Client: How does a small helical binder hold a surface where greasy leucines and isoleucines sit among serines, cysteines and charged side chains? The target is an HTH arsR-type domain-containing protein from Candidatus Gottesmanbacteria.

Its sequence is: MINLRCRKCLITASDSSRLFILEYLKKIDREATVNEVVKKLTLRQPTVTFHINKLASVGLIKKRKTGRQVFLKAHLRSSGCSQCILHN

The starting minibinder is: HSTKTMIKAALIKKFLKVADKYSSKADISKEYDKVVDDMVKKANPEEQKIIRSFGKRLKATILNNQ

The two are predicted to dock like this:
Amino acid sequence: MINLRCRKCLITASDSSRLFILEYLKKIDREATVNEVVKKLTLRQPTVTFHINKLASVGLIKKRKTGRQVFLKAHLRSSGCSQCILHN
Amino acid sequence: HSTKTMIKAALIKKFLKVADKYSSKADISKEYDKVVDDMVKKANPEEQKIIRSFGKRLKATILNNQ
């Protein structure tokens, strides 16, 4: 049986747009703005924001608010996720 | 979206369905191998590399996170 937390992460990443966002943030290995992510997709900003919030809710990415900007970064969960393929 | 990303997303979806359908780790492991083999049959050589590589890592992730 799949670990429940890993199941939630995998369900969230099973959407190709969300998987793309996650893999992009992992590849660049730095923070990116929401606008940078929007430019990499063919989706409108509200849709990208929805996907970002879903990824953040399960801990696959972190948001950092500084002033009026939101910065995004791929995030390894602090426990139980070291072998999760979504963090590699 | 790239072909690589779409293949990975499809593998995740198929592996989740297997995990919902079967109860034993041994049955789940066998069915994961069958999913990979079935997808490989319909894929070109470049796609086969992605399916096998990501499928192996995904299988290990799911089965090791009991």
């Amino acid at each position: 049986m799949i670990n429940l937390r890993c199941r939630k992460c995998l369900i969230t990443a099973s959407d190709s747009s969300r998987l793309f966002i996650l893999e992009y943030l992992k590849k660049i290995d730095r923070e990116a703005t929401v606008n940078e992510v929007v430019k990499k997709l063919t989706l409108r900003q509200p849709t990208v924001t929805f996907h970002i919030n879903k990824l953040a809710s399960v801990g696959l990415i972190k948001k950092r608010k500084t002033g009026r900007q939101v910065f995004l970064k791929a995030h390894l969960r602090s426990s139980g996720c070291s072998q999760c393929i979504l963090h590699n | 979206h790239s072909t690589k990303t779409m293949i990975k997303a499809a593998l995740i979806k198929k592996f989740l369905k297997v995990a919902d359908k079967y109860s034993s780790k041994a049955d789940i492991s066998k069915e994961y191998d069958k999913v990979v083999d079935d997808m490989v049959k319909k894929a070109n050589p470049e796609e086969q590399k992605i399916i096998r590589s990501f499928g192996k890592r995904l299988k290990a992730t799911i089965l090791n996170n009991q």

Consultant: It has to cover the nonpolar patches without leaving buried polar groups unpaired. In the starting model, binder helix 1 lies along target L10, I11, S14, S16, L19 and F20, with salt bridges to target R7 and E23. Helix 3 meets target I2, L10, C84 and I85. All the structures and outcomes here are predictions, with no measured affinities behind them.

Client: Take the best design so far as the baseline. Binder I12, in helix 1, rests against target L10 and S14. Following I12V, how does the mutant compare?

Consultant: It is predicted to bind worse, so isoleucine stays. Valine reaches the same two residues, but with one carbon fewer it probably fills the space less well.

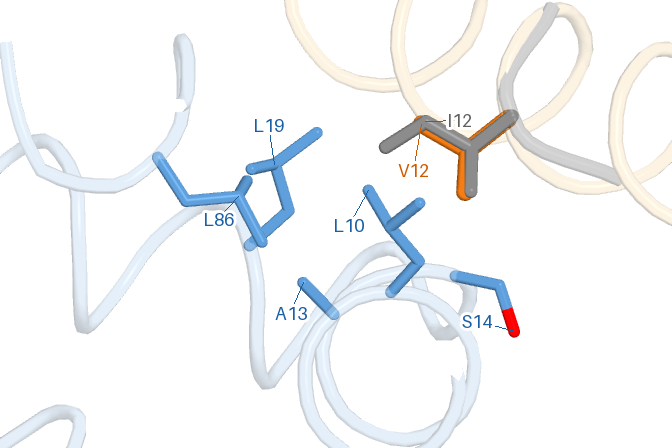
I12V beside target L10 and S14, with the old side chain gray, the new one orange and target residues blue. Each close-up shows one of several predicted models, with close polar atoms joined by dashes; only those that persist from model to model count as bonds in the text.

Client: Binder S29, in helix 2, has no lasting contact with the target. Can S29D be regarded as beneficial?

Consultant: No, it is predicted to be inconsequential and is not kept. Aspartate finds no partner either, so its charge is presumably too distant to matter.

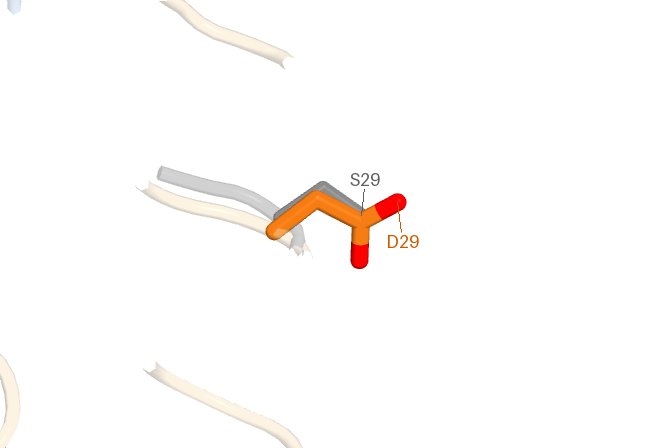
S29D, with no target residue near enough to be drawn.

Client: Binder A9 in helix 1 touches target S16, and binder R57 in helix 3 touches target I85. Which way do A9H and R57Y together shift affinity?

Consultant: Downward, by prediction, and both are dropped. The histidine contacts target S14, D15 and S16, hydrogen bonding to the S14 backbone, while the tyrosine meets target C84 and H87. Contacts shift nearby: binder H1 loses a hydrogen bond to target S17, and binder T5 leaves target F20. Helix 1 may be displaced, though this pair cannot show which edit is responsible.

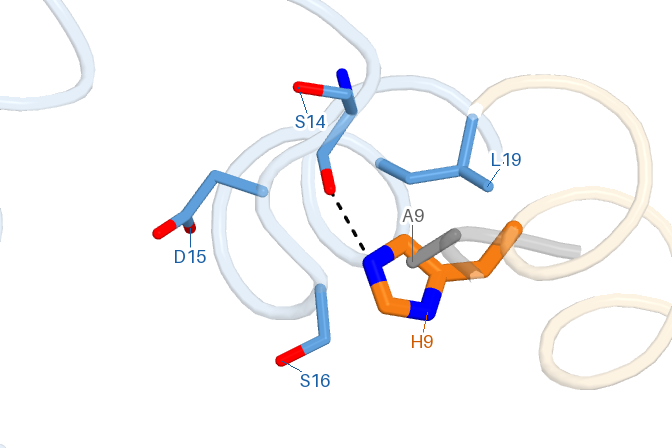
A9H beside target S14, D15, S16 and L19.

Client: Binder K8 in helix 1 forms the salt bridge to target E23, and binder I12 sits on target L10 and S14. How does a mutant with K8F and I12Q compare?

Consultant: It is predicted to bind far worse and is discarded. The model cannot place it reliably, so there are no new contacts to interpret. Removing a charge pair and putting an amide against a leucine could each be costly.

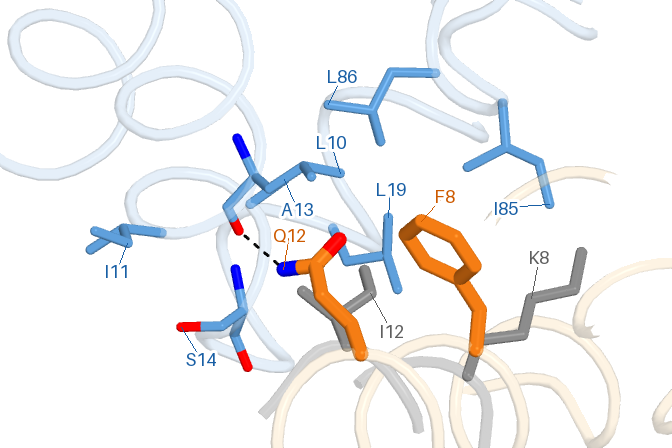
I12Q and K8F, with target residues including L10, S14, L19 and I85.

Client: Binder N65, in the C-terminal loop, only grazes target N3, C6 and G80. Does N65S help engagement?

Consultant: No, computed binding is about the same, and asparagine stays. Serine rests on target C6 and its backbone hydrogen bonds to target N3, but such contacts may be worth little on a mobile tail.

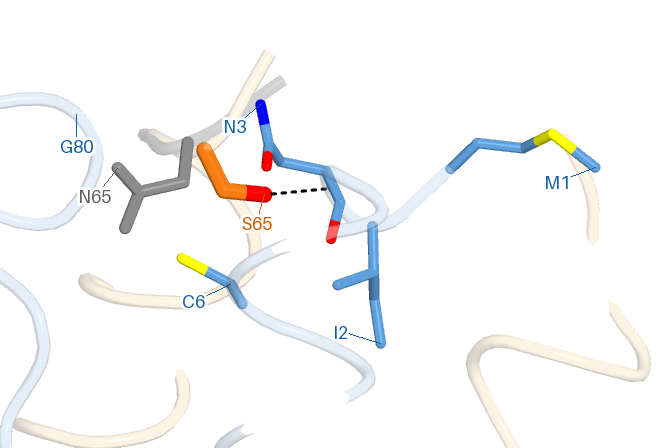
N65S near target N3, C6 and G80.

Client: Binder K13 in helix 1 leans on target S14. Binder T61 in helix 3 touches target C84 and hydrogen bonds to the backbone of target Q83. Where do K13T and T61A move affinity?

Consultant: In neither direction, as modelled, so the baseline stands. The new threonine only brushes target S14, and the alanine holds no steady contact. Binder R57 gains a hydrogen bond to the backbone of target N88, which may offset those losses.

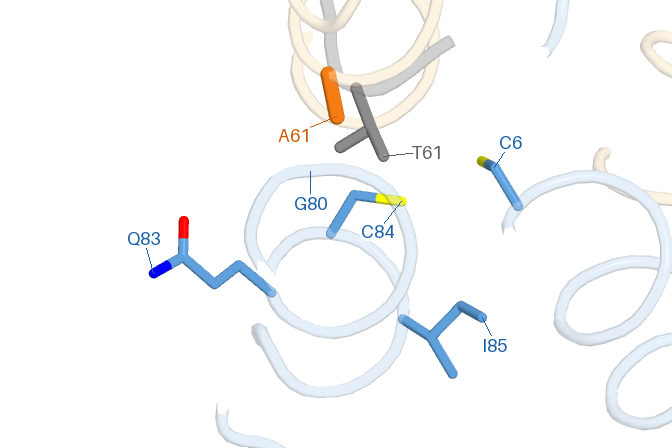
T61A near target Q83, C84 and I85.

Client: Binder L16, in helix 1, covers target L10 and I11. Following L16I, how does binding compare?

Consultant: It is predicted to be comparable, and leucine is retained. Isoleucine covers the same pair, suggesting that this nonpolar patch accepts either shape at this size.

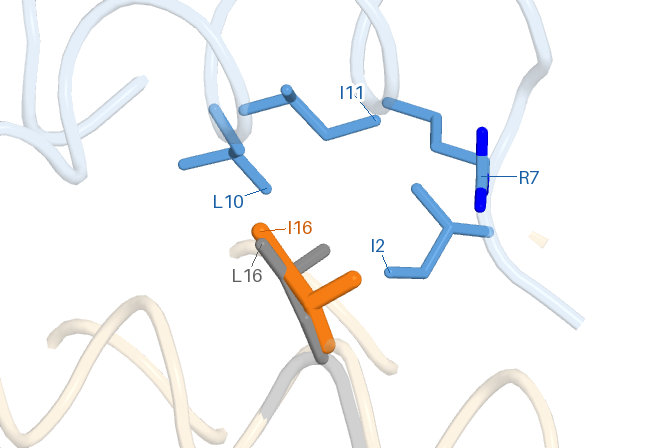
L16I against target I2, R7, L10 and I11.

Client: Binder A9 touches target S16, and binder D20 in helix 1 pairs with target R7. Are A9T and D20Q beneficial together?

Consultant: No, their predicted effect is negligible, and neither is kept. Threonine contacts target S14, D15 and L19, while glutamine hardly reaches target R7. Either the salt bridge contributes little or the new packing makes up for it.

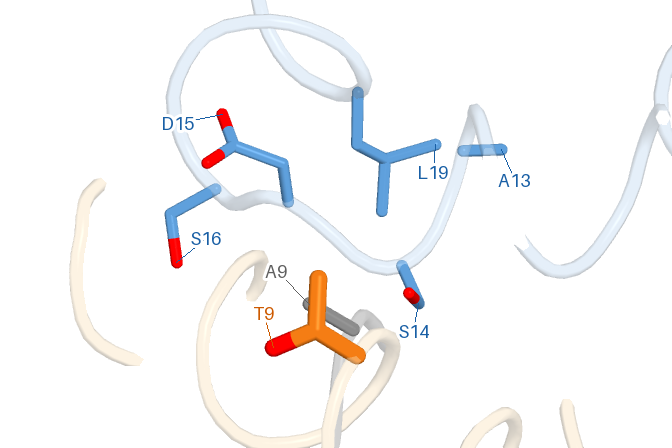
A9T among target S14, D15, S16 and L19.

Client: Which way does A9H alone shift affinity, replacing that same alanine beside target S16?

Consultant: Sharply downward in the prediction, so alanine stays. Histidine hydrogen bonds to the backbone of target S14 and touches target S16 and L19, but binder H1 moves off target S16 and S17 onto F20. I infer that the ring is too bulky for a spot where threonine seems tolerable. The contacts do not explain why the loss is smaller alongside R57Y.

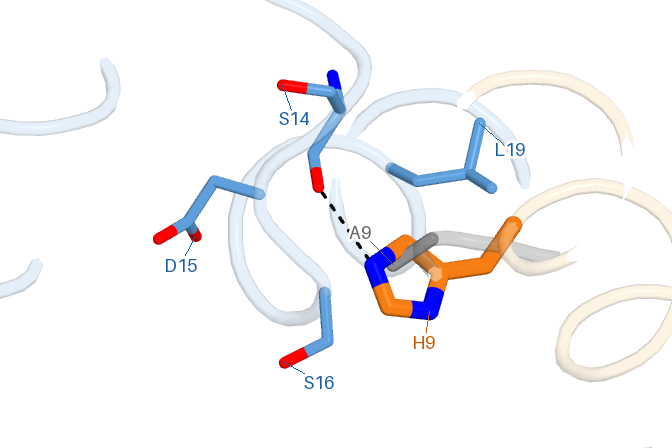
A9H with target S14, D15, S16 and L19.

Client: Binder H1, at the N-terminus, touches target S16 and hydrogen bonds to target S17, while binder K8 pairs with target E23. How does the mutant with H1Q and K8M compare?

Consultant: Its modelled binding is comparable, and the baseline is unchanged. Glutamine keeps a hydrogen bond to target S17 and meets target F20 and L41. Methionine gives up the salt bridge and lies against target L19, perhaps an even exchange of charge pairing for nonpolar contact.

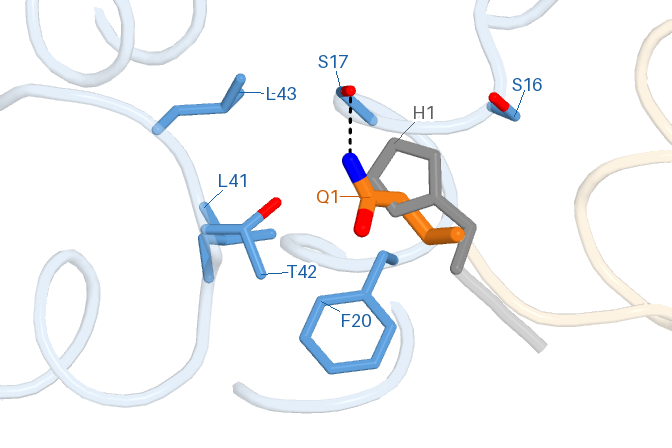
H1Q near target S16, S17, F20 and L41.

Client: Binder T5, early in helix 1, sits against target L19 and F20. Can T5V be regarded as beneficial?

Consultant: Yes, it is predicted to improve binding and becomes the baseline. Valine keeps both contacts and adds target S16. It has nearly threonine's shape, with a methyl in place of the hydroxyl, which probably suits those two nonpolar neighbours better. Farther off, binder R57 gains target N88 and binder F54 loses target I85.

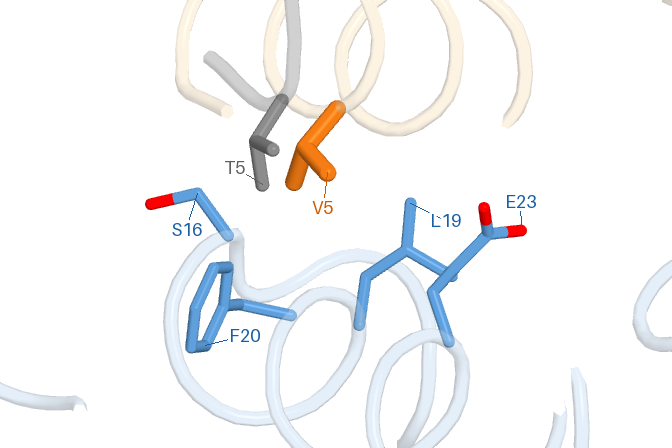
T5V against target S16, L19 and F20.

Client: In this baseline, binder R57 lies against target H87 and N88. Which direction does R57K take affinity?

Consultant: Neither; predicted affinity holds level, and arginine stays. Lysine moves onto target I85, which binder F54 and T61 also engage. One long, flexible cation seems able to replace another here.

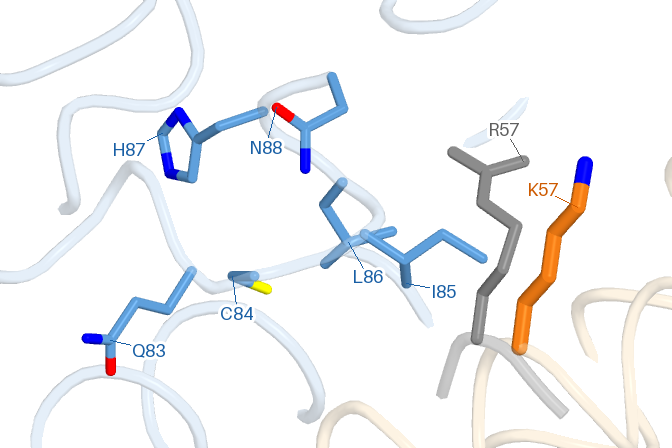
R57K near target I85, H87 and N88.

Client: Binder K13 rests on target S14. Following K13H, how does the mutant compare?

Consultant: It is expected to bind worse and is set aside. Histidine scarcely reaches target S14, binder V5 loses target S16, and binder R57 loses target N88. Threonine also weakens the S14 contact, with no net cost in its paired mutant, so the trouble may lie in how the ring sits in the helix.

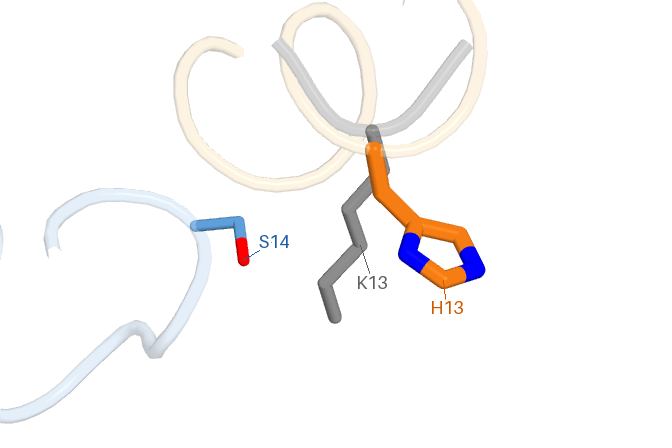
K13H beside target S14.

Client: Binder L16 covers target L10 and I11, while binder L58 in helix 3 just skims target L10 and C84. Do L16F and L58I help engagement?

Consultant: No, the pair is predicted to be strongly detrimental, and both leucines stay. Phenylalanine adds target I2 and R7, and isoleucine meets target I85, yet binder I12 loses target A13. The ring might prop the surfaces apart, or the branched isoleucine might disturb helix 3; the two effects cannot be separated here.

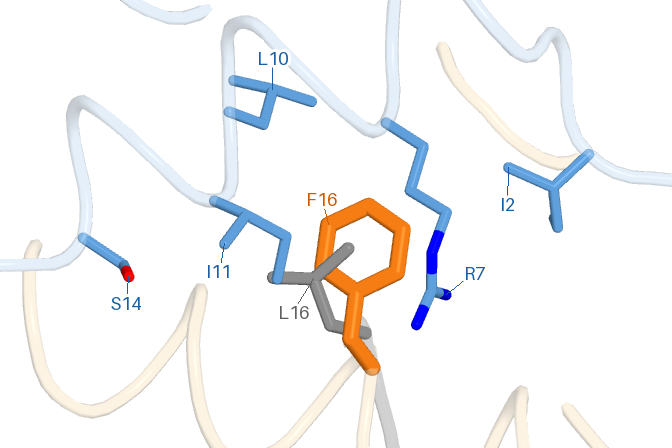
L16F among target I2, R7, L10 and I11.

Client: Binder I12 now touches target L10, A13 and S14, and binder R57 touches target H87 and N88. Predict the shift with I12F and R57I.

Consultant: Steeply downward in computed affinity, so neither is adopted. Isoleucine keeps the arginine's partners. Phenylalanine extends to target L19 and I85, while binder V5 loses target S16. Crowding at position 12 is plausible, though unproven with two edits. Touching more residues need not mean fitting better.

Client: Is there a comparison that changes only position 57 on this same baseline?

Consultant: R57Y does, and it comes just before that double mutant in the series.

Client: Then, with binder R57 against target H87 and N88, how does R57Y alone compare?

Consultant: It is predicted to bind comparably, and arginine remains. Tyrosine keeps both partners, adds target I85 and hydrogen bonds to the backbone of target C84, apparently only matching what arginine offers. This supports A9H as the likelier source of harm in their earlier pairing.

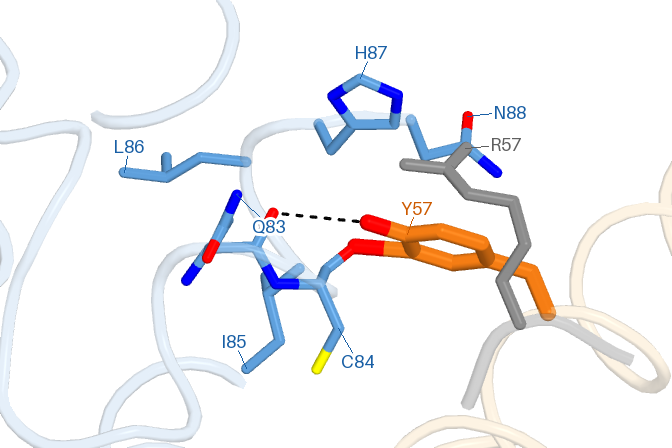
R57Y beside target C84, I85, H87 and N88.

Client: Does that change the reading of I12F with R57I, the mutant that follows it?

Consultant: It adds suspicion to I12F, since position 57 accepts both lysine and tyrosine. Each of those has a polar tip that isoleucine lacks, however, so R57I may share in the large predicted loss.

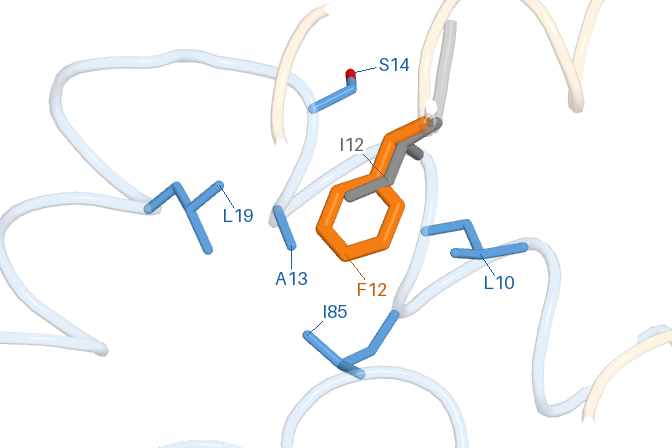
I12F among target L10, A13, S14, L19 and I85.

Client: Binder H1 now only brushes target F20, and binder T61 lies against target G80, C81 and C84. Can H1Q with T61F be regarded as beneficial?

Consultant: Yes, predicted binding improves, and both edits enter the baseline. Glutamine has no lasting contact, while phenylalanine settles against target C6, C84 and I85. Binder F54 and R57 also meet target I85, and binder N65 forms a backbone hydrogen bond with target N3. A ring filling a nonpolar hollow is a plausible reason, but no mutant tests T61F alone.

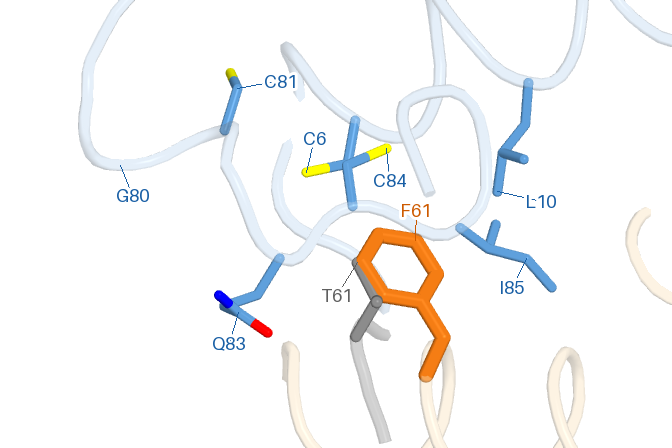
T61F among target C6, L10, C84 and I85.

Client: Binder R57 now touches target I85 and hydrogen bonds to the backbone of target N88. Which way does R57F shift affinity?

Consultant: Downward, by prediction, so arginine stays. Phenylalanine touches both residues but cannot form the hydrogen bond. Given the neutral results for lysine and tyrosine on the previous baseline, this position probably prefers a polar tip.

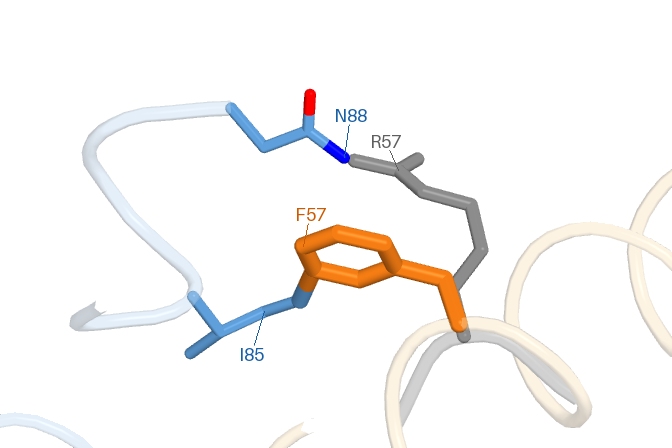
R57F beside target I85 and N88.

Client: Binder A19, late in helix 1, hardly reaches target M1. Following A19L, how does the mutant compare?

Consultant: It is predicted to bind better and is carried forward. Leucine lies against target M1 and R7, probably spanning a gap that alanine leaves open. Binder L58 and F61 also gain target L10, and F61 gains target I2, although the binder's tail loses its hydrogen bond to target N3 and a contact with target M1.

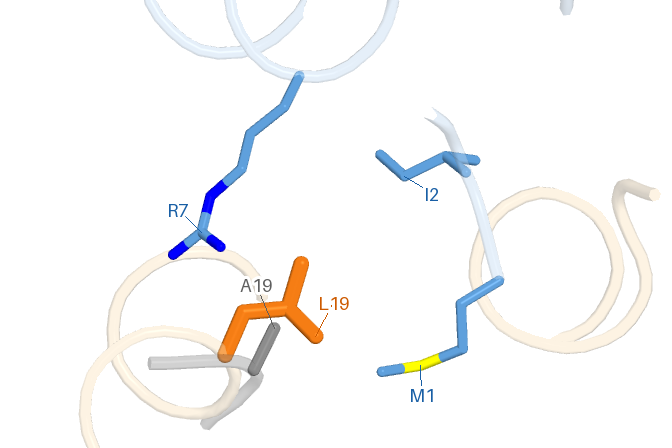
A19L beside target M1, I2 and R7.

Client: Which design is best overall?

Consultant: The one carrying H1Q, T5V, A19L and T61F: QSTKVMIKAALIKKFLKVLDKYSSKADISKEYDKVVDDMVKKANPEEQKIIRSFGKRLKAFILNNQ

It is predicted to bind far better than the starting design, and its interface is modelled with confidence.

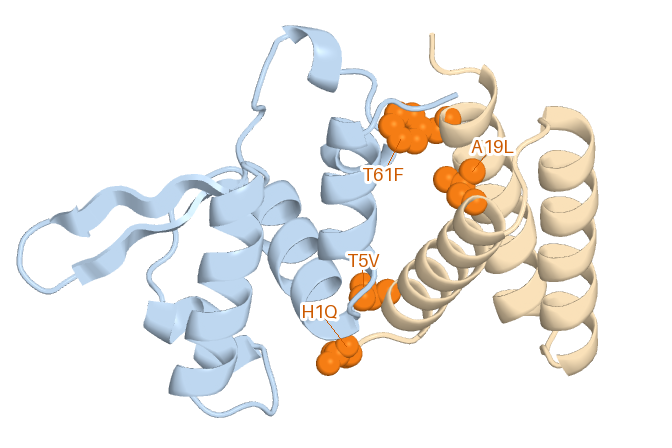
The whole final complex, with the target pale blue, the binder pale orange and the side chains changed by H1Q, T5V, A19L and T61F as orange spheres.

Client: What does this target want from a binder?

Consultant: The predictions favor nonpolar side chains matched in size to each spot. On binder helix 1, that means valine at 5 against target L19 and F20, isoleucine at 12 against target L10 and S14, leucine or isoleucine at 16 over target L10 and I11, and leucine at 19 against target M1 and R7. Position 9 should stay small. On helix 3, the favored design sets F61 among target I2, C6, L10, C84 and I85, supported by binder F54, L58 and I62, with a polar-tipped residue at 57.

Binder K8 and D20 retain salt bridges to target E23 and R7, though each can be lost in a paired mutant without a net predicted cost. The predictions argue against histidine at binder positions 9 and 13, valine at 12 and phenylalanine at 57. Phenylalanine at 8, 12 or 16, glutamine at 12 and isoleucine at 57 or 58 also call for caution, although that evidence comes only from paired edits.